# Tuning a nanobody against a GRAM domain-containing protein

A loop phenylalanine is the most distinctive residue of this site on the target, a GRAM domain-containing protein from Actinomycetes. Every structure and binding outcome described here was computed, and none was measured.

Target sequence: MNNGDHVVLRAMANLWRGAESVGGRLTLTDQHLSFRAHALNLQTAPLDIPVGQIVGTRKYRNMGFVPNGLAVLTRDGVEYRFVVRKRDRWIERLAELTS

Starting nanobody: EVQLVESGGGLVQPGGSLRLSCAASGSSISTNYVAWYRQAPGKGRELVAGISSDGSIYYADSVKGRFTISRDNAKNTLYLQMNSLRPEDTAVYYCAFLEDPDDSYPFEFYWGQGTLVTVSS

Predicted starting complex, target first:
Amino acid sequence: MNNGDHVVLRAMANLWRGAESVGGRLTLTDQHLSFRAHALNLQTAPLDIPVGQIVGTRKYRNMGFVPNGLAVLTRDGVEYRFVVRKRDRWIERLAELTS
Amino acid sequence: EVQLVESGGGLVQPGGSLRLSCAASGSSISTNYVAWYRQAPGKGRELVAGISSDGSIYYADSVKGRFTISRDNAKNTLYLQMNSLRPEDTAVYYCAFLEDPDDSYPFEFYWGQGTLVTVSS
């Protein structure tokens, strides 16, 4: 995320990396979807996904039944599995920026 | 710190019953997602049954009608009553405590140590 980008949404969230759920902050701007892990996860690289690379989203049940999973699909076929409160807000805003 | 201790596993014949318990400490189970998962040898961990934060109950199709999840909020304890057990139910059973994210905290989850259930003739 660059300085000066307009922040649309920001919240505490998790990113699944294999079997590990990494806690951090998820930020959507008009240019990027960005995830920054907490300092305790120092080996976790920053993630910045340009909104132009996002092809869709998918709800999933986190750990099989909790309704807070949000997957973001990118043009290169990668799926990023986030856990976030009020995922419908994120879906709506992502749809607006990628339509 | 949330701690979860499972008990009640053992060896049982097909058609038998067992009751699993999960004593929780460090947080209240009444306002969170709580669940039983199981892991059979060579397989991934799968959801068996859960209670959502609003009290709604979920069962995997493979256990519906045979297993009953319940909780005792005063004892901070989660239960799984397992009836009509089959060899396919053989697994290590894990209690899980799952917290939603919040503005100040990401999603957190905790497992117990597991309790082995063996269903065999």
């Amino acid at each position: 995320m660059n300085n000066g980008d307009h922040v649309v949404l920001r919240a505490m969230a998790n990113l699944w990396r294999g079997a590990e759920s990494v806690g951090g902050r998820l930020t959507l701007t008009d240019q990027h979807l960005s995830f920054r892990a907490h300092a305790l996860n120092l080996q976790t690289a920053p993630l910045d996904i340009p909104v132009g690379q996002i092809v869709g989203t998918r709800k999933y049940r986190n750990m099989g039944f909790v309704p807070n999973g949000l997957a973001v699909l990118t043009r290169d076929g990668v799926e990023y599995r986030f856990v976030v409160r009020k995922r419908d807000r994120w879906i709506e805003r992502l749809a607006e920026l990628t339509s | 710190e949330v701690q979860l201790v499972e008990s009640g596993g053992g060896l049982v014949q097909p058609g038998g019953s067992l009751r699993l318990s999960c004593a929780a400490s460090g947080s209240s189970i009444s306002t969170n997602y709580v669940a039983w998962y199981r892991q059979a040898p060579g397989k991934g961990r799968e959801l068996v049954a859960g209670i959502s934060s609003d009290g709604s109950i979920y069962y995997a199709d493979s256990v519906k009608g045979r297993f009953t999840i319940s909780r005792d909020n005063a004892k901070n304890t989660l239960y799984l009553q397992m009836n009509s057990l089959r060899p396919e139910d053989t697994a290590v059973y894990y209690c899980a405590f799952l917290e939603d994210p919040d503005d100040s905290y990401p999603f957190e989850f905790y497992w117990g140590q597991g309790t082995l259930v063996t269903v065999s003739s």

Numbering is sequential along each chain and follows no antibody scheme. In the starting model, binder Y33, A35, L47 and L98 surrounded that phenylalanine, target F65, while binder Y37 and W111 met target M63. CDR3 reached across to target N14, W16, V83 and R85. Each variant was built on the best design so far, called the template.

## 1. D102A and F109Y

D102A with F109Y was predicted to stabilize the complex. In CDR3, Y109 kept the old ring's packing against target W16 and M63, added contact with target S21, and hydrogen-bonded to S21 and N62. D102 had only grazed target M12 and R85, whereas A102 made a backbone hydrogen bond to R85. Either mutation could have helped, and both entered the template.

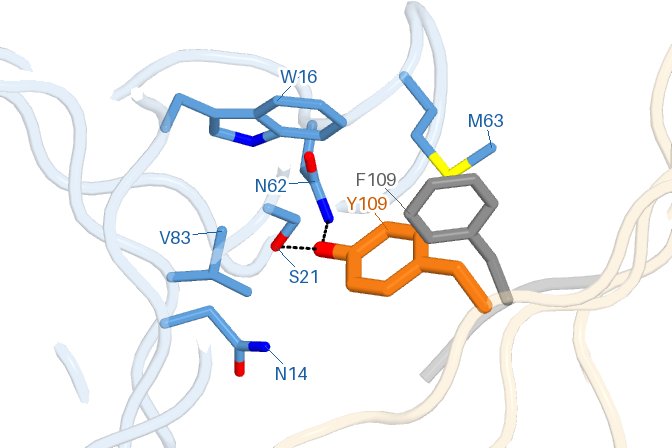
F109Y, with the old side chain in gray, the new one in orange, and target residues including W16, S21, N62 and M63 in blue. Each close-up shows one of several predicted models, with close polar atoms joined by dashes; the text counts only contacts that most of the models share.

## 2. Y58H and Y105E

Checked in silico, Y58H with Y105E looked like a wash. Histidine at CDR2 position 58 lay against target F65 as tyrosine had. CDR3 position 105 kept its backbone hydrogen bond to target R85, a contact that needs no particular side chain. The template stayed as it was.

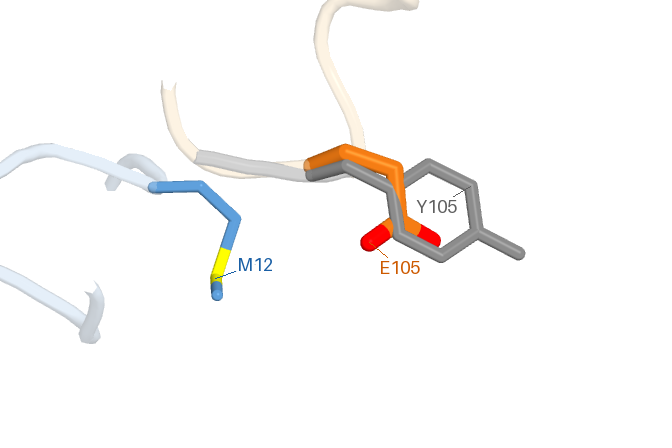
Y105E beside target M12.

## 3. D103T and F107L

With D103T and F107L, the binder's predicted rank fell below the template's. T103 lost the aspartate's salt bridge to target R85. L107 kept the backbone hydrogen bond to target N14 but gave up the ring's packing against N14, V83, V84 and R85. New contacts from binder Y105 to target M12, N68 and V83 apparently did not compensate.

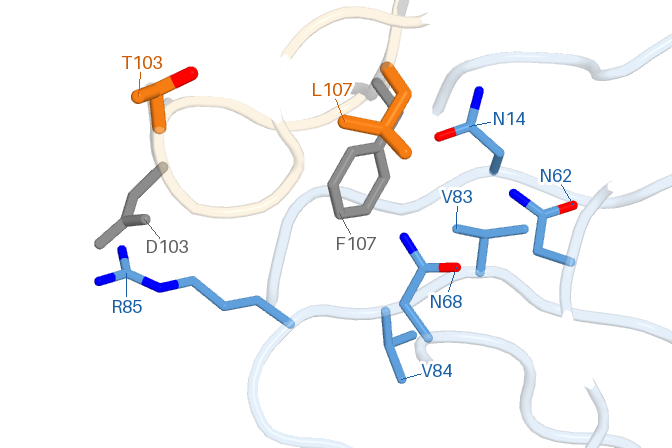
F107L and D103T with target N14, V83, V84 and R85.

## 4. S52T

The S52T variant's modelled grip was no tighter or looser than before. Either CDR2 side chain only brushed target F65, so the extra methyl seemed to add little. Binder P106 lost contact with target H38, and the mutation was not adopted.

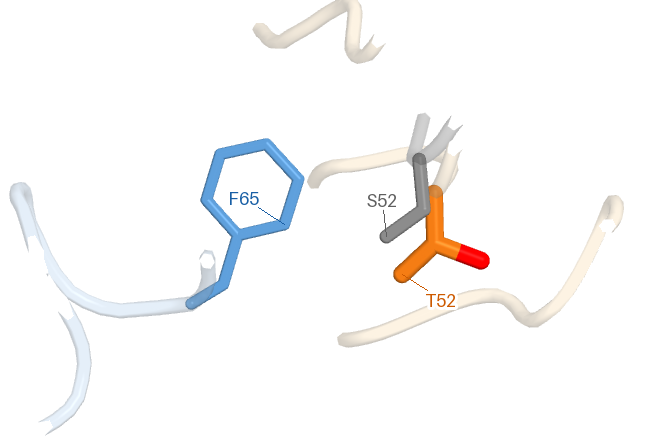
S52T beside target F65.

## 5. A102D, Y105F and Y109F

A102D, Y105F and Y109F together were predicted to destabilize the complex greatly. Positions 102 and 105 lost their backbone hydrogen bonds to target R85, F109 lacked the hydroxyl for bonding to target S21 and N62, and binder W111 left target M63. F105 gained packing against target M12, A13 and V83 through R85, which suggests that added nonpolar contact could not replace the polar ones.

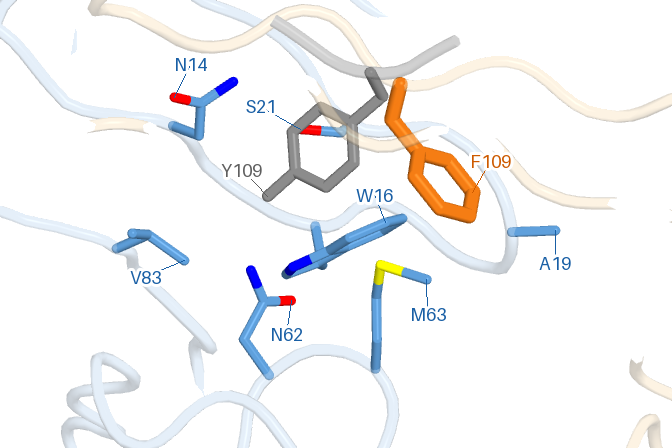
Y109F with target W16, S21, N62 and M63.

## 6. G50V, D100R and D103E

In silico, G50V with D100R and D103E looked like a major downgrade. Binder D100 and D103 had both formed salt bridges with target R85. R100 made no lasting contact, plausibly repelled by the like charge, and E103 made only a backbone hydrogen bond. In CDR2, V50 pressed against target F65, which glycine had hardly reached, while binder A35 lost F65 and binder Y33 lost target V66 and P67.

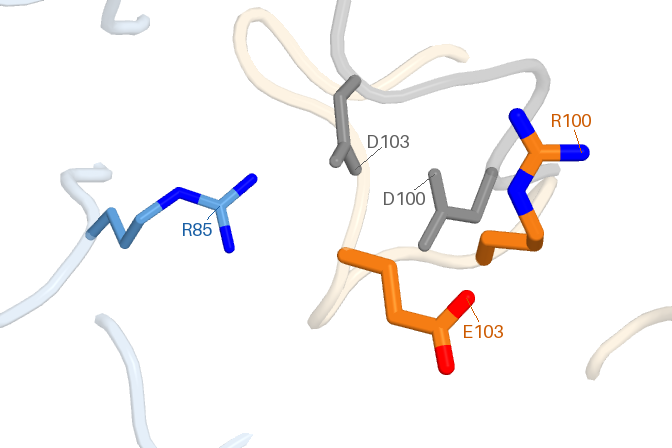
D103E and D100R near target R85, with the old binder laid onto the new pose.

## 7. Y33A, S52T and Y105E

With Y33A, S52T and Y105E, the binder was predicted to rank above the template. In CDR1, A33 kept contact with target F65 but shed the tyrosine's contacts with V66 and P67. T52 now rested against F65, and E105 retained the backbone bond to target R85. Since S52T alone had been neutral, the smaller residue 33 may have let threonine settle in. All three mutations were carried forward.

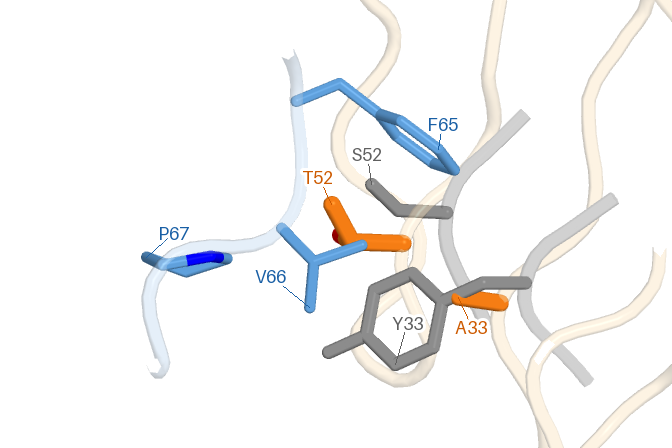
Y33A and S52T with target F65, V66 and P67.

## 8. A102D, F107M and Y109F

The A102D, F107M and Y109F variant's computed grip was far looser. D102 preserved the backbone bond to target R85. M107 kept its backbone bond to target N14 and touched N68, V83 and R85, but no longer packed against N14 or V84. F109 held only target M63, losing W16 and the bonds to S21 and N62. Weakening both aromatic anchors probably explained the drop.

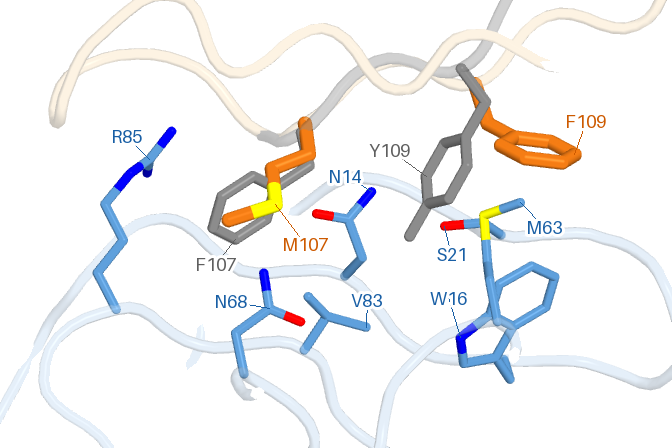
F107M and Y109F with target N14, W16, M63, V83 and R85.

## 9. A35F, F107E and Y109F

A35F, F107E and Y109F were predicted to destabilize the complex severely. The binder could not be placed reliably, so its new contacts were unknown. Plausible causes included crowding target F65 where the small CDR1 alanine had sat, putting a charge beside target V83 and V84, and removing the hydroxyl of binder Y109.

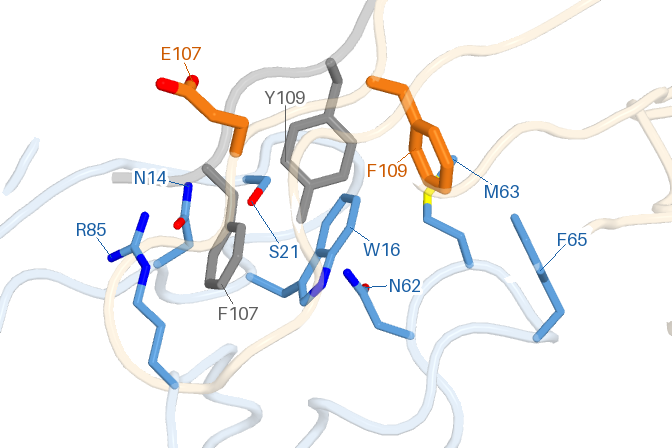
F107E and Y109F laid onto the earlier design's pose, with target N14, W16, S21 and R85.

## 10. G50Q

G50Q alone looked like a large downgrade in silico, with no dependable binding pose. The CDR2 glycine had made only glancing contact with target F65. Its value probably lay in leaving space for that ring, space a glutamine would fill.

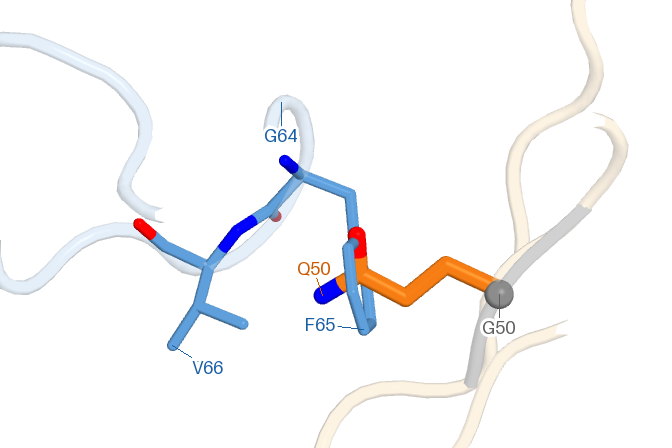
G50Q laid onto the earlier design's pose, with target G64, F65 and V66.

## 11. P101A, D103H and F107I

With P101A, D103H and F107I, the binder ranked below the template in the prediction. A101 lost proline's marginal contact with target R85, and H103 replaced a salt bridge to R85 with simple packing. I107, like leucine earlier, kept only the backbone bond to target N14, suggesting that branched chains fit this surface less well than a flat ring.

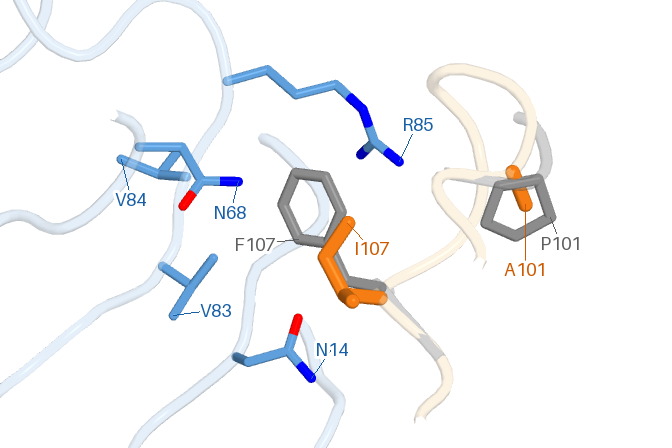
F107I and P101A with target N14, V83, V84 and R85.

## 12. S104G

The S104G variant's predicted grip was tighter. Serine had only skimmed target M12, whereas glycine made a backbone hydrogen bond to target R85. Binder A102 lost its backbone bond and D103 its salt bridge to that arginine. Glycine's conformational freedom may have let CDR3 wrap around R85 with less strain. This became the template.

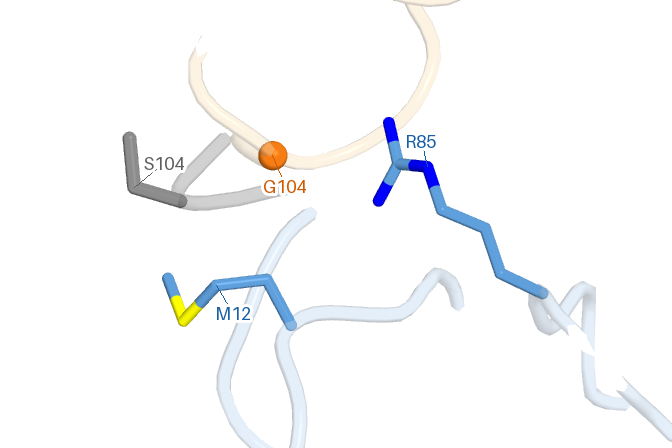
S104G with target M12 and R85.

## 13. A33V and V34R

A33V with V34R was predicted to destabilize the complex sharply. V33 kept target F65 and added V66, while position 34 remained at the fringe of F65, so the contacts did not explain the result. Residue 34 normally points into a nanobody's core, where arginine might disturb CDR1.

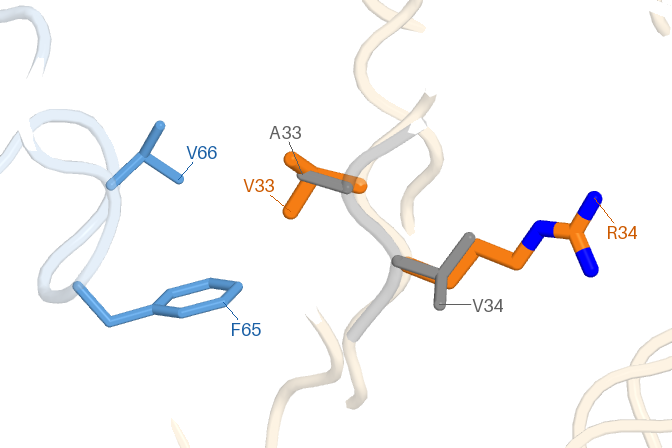
A33V and V34R with target F65 and V66.

## 14. T52F, P101E and P106S

Modelled together, T52F, P101E and P106S looked like a steep downgrade, and no trustworthy pose emerged. In the template, T52 had met target F65, P101 had grazed target R85, and P106 had covered target M12, G23 and H38. Bulk at 52 or a looser CDR3 without its prolines could have been responsible.

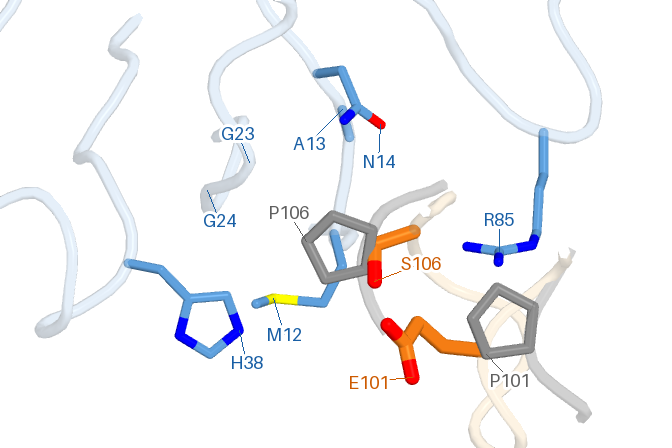
P106S and P101E laid onto the earlier design's pose, with target M12, G23, H38 and R85.

## 15. G104S, F107I and Y109G

With G104S, F107I and Y109G, the binder's expected rank was far below the template's. Its placement was too uncertain to read contacts. The mutations removed the glycine that bonded to target R85 and the rings that covered target V83, V84, W16 and M63, probably leaving CDR3 little to hold with.

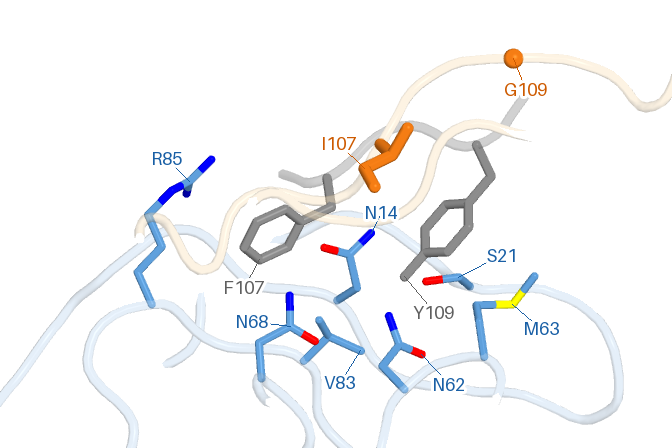
F107I and Y109G laid onto the earlier design's pose, with target N14, S21, M63 and V83.

## 16. Y109F

The Y109F variant's modelled grip was looser. Phenylalanine kept the packing against target W16, S21 and M63, but the hydrogen bonds to S21 and N62 disappeared. This single mutation isolated the hydroxyl, giving the clearest evidence that its polar contacts mattered.

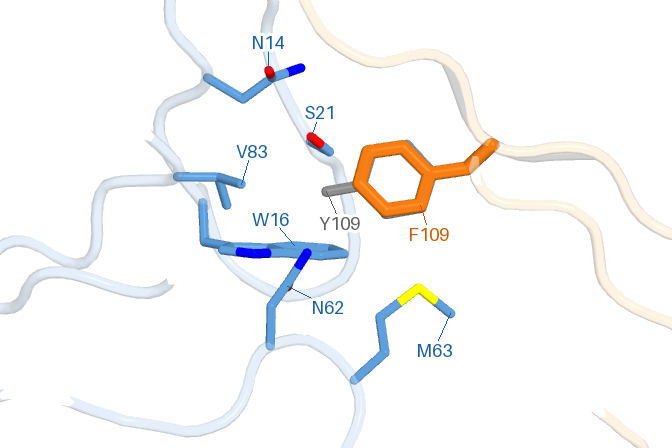
Y109F among target W16, S21, N62 and M63.

## 17. T52S and P106T

T52S with P106T was predicted to destabilize the complex substantially. S52 only brushed target F65 and P67, giving up threonine's packing. T106 kept proline's contacts and added target G24 and a hydrogen bond to H38. However, binder E105 lost its bond to H38, and binder G104 lost its bond to target R85. Proline's rigidity may have been positioning those neighbors.

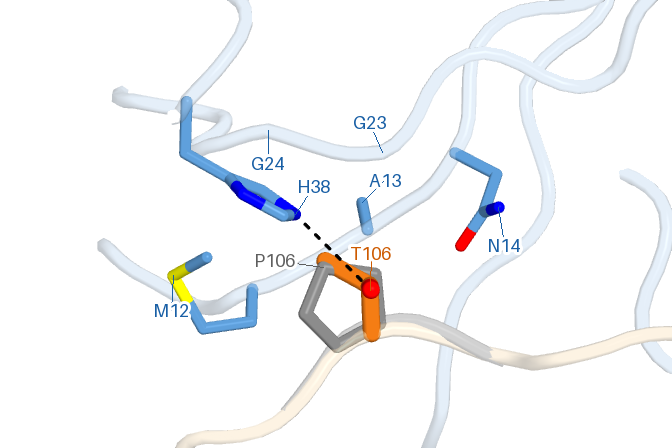
P106T with target M12, G23, G24 and H38.

## 18. G50M, I51P and D100G

Checked in silico, G50M with I51P and D100G looked like a severe downgrade, without a credible pose. G50 and I51 had scarcely contacted target F65. Methionine may have crowded that ring, proline may have distorted the binder's strand, and G100 could not supply the aspartate's salt bridge to target R85.

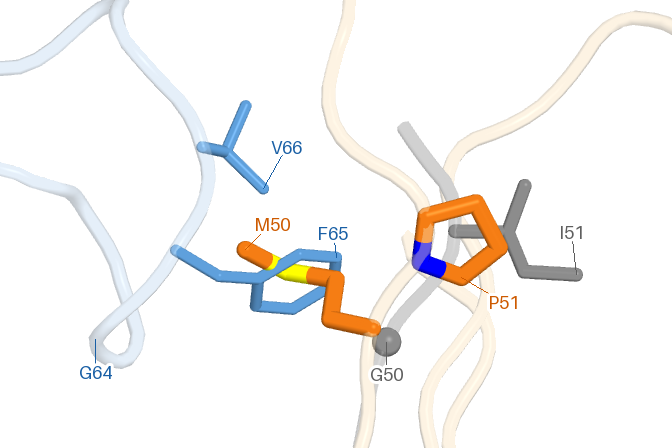
G50M and I51P laid onto the earlier design's pose, with target G64, F65 and V66.

## What this target wants from a binder

The best design was variant 12, carrying Y33A, S52T, D102A, S104G, Y105E and F109Y. It was predicted to bind far better than the start, with a confidently modelled interface.

Final sequence: EVQLVESGGGLVQPGGSLRLSCAASGSSISTNAVAWYRQAPGKGRELVAGITSDGSIYYADSVKGRFTISRDNAKNTLYLQMNSLRPEDTAVYYCAFLEDPADGEPFEYYWGQGTLVTVSS

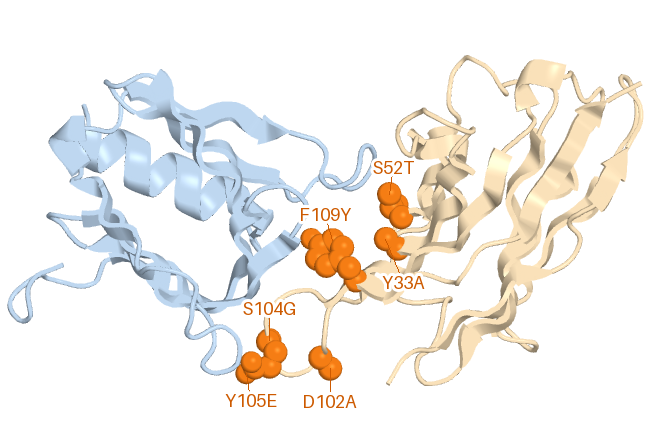
The final complex, with the target pale blue, the binder pale orange, and side chains that differ from the start as orange spheres.

Around target F65, the predictions favored a roomy pocket, with small binder residues A33, A35, G50 and T52 alongside L47 and Y58. Target M63 sat against the binder's aromatic and hydrophobic Y37, L98, Y109 and W111.

In CDR3, they favored phenylalanine at 107 against target N14, V83, V84 and R85, and tyrosine at 109 to bond with target S21 and N62. They also favored an acidic D100 and flexible G104 facing target R85, with proline at 106. Positions 58 and 105 appeared more tolerant.

The clearest things to avoid were filling the space at position 50 and removing the hydroxyl at 109. Replacing F107, P106 or D100, or putting arginine at 34, also accompanied weaker predicted binding, though always alongside other mutations.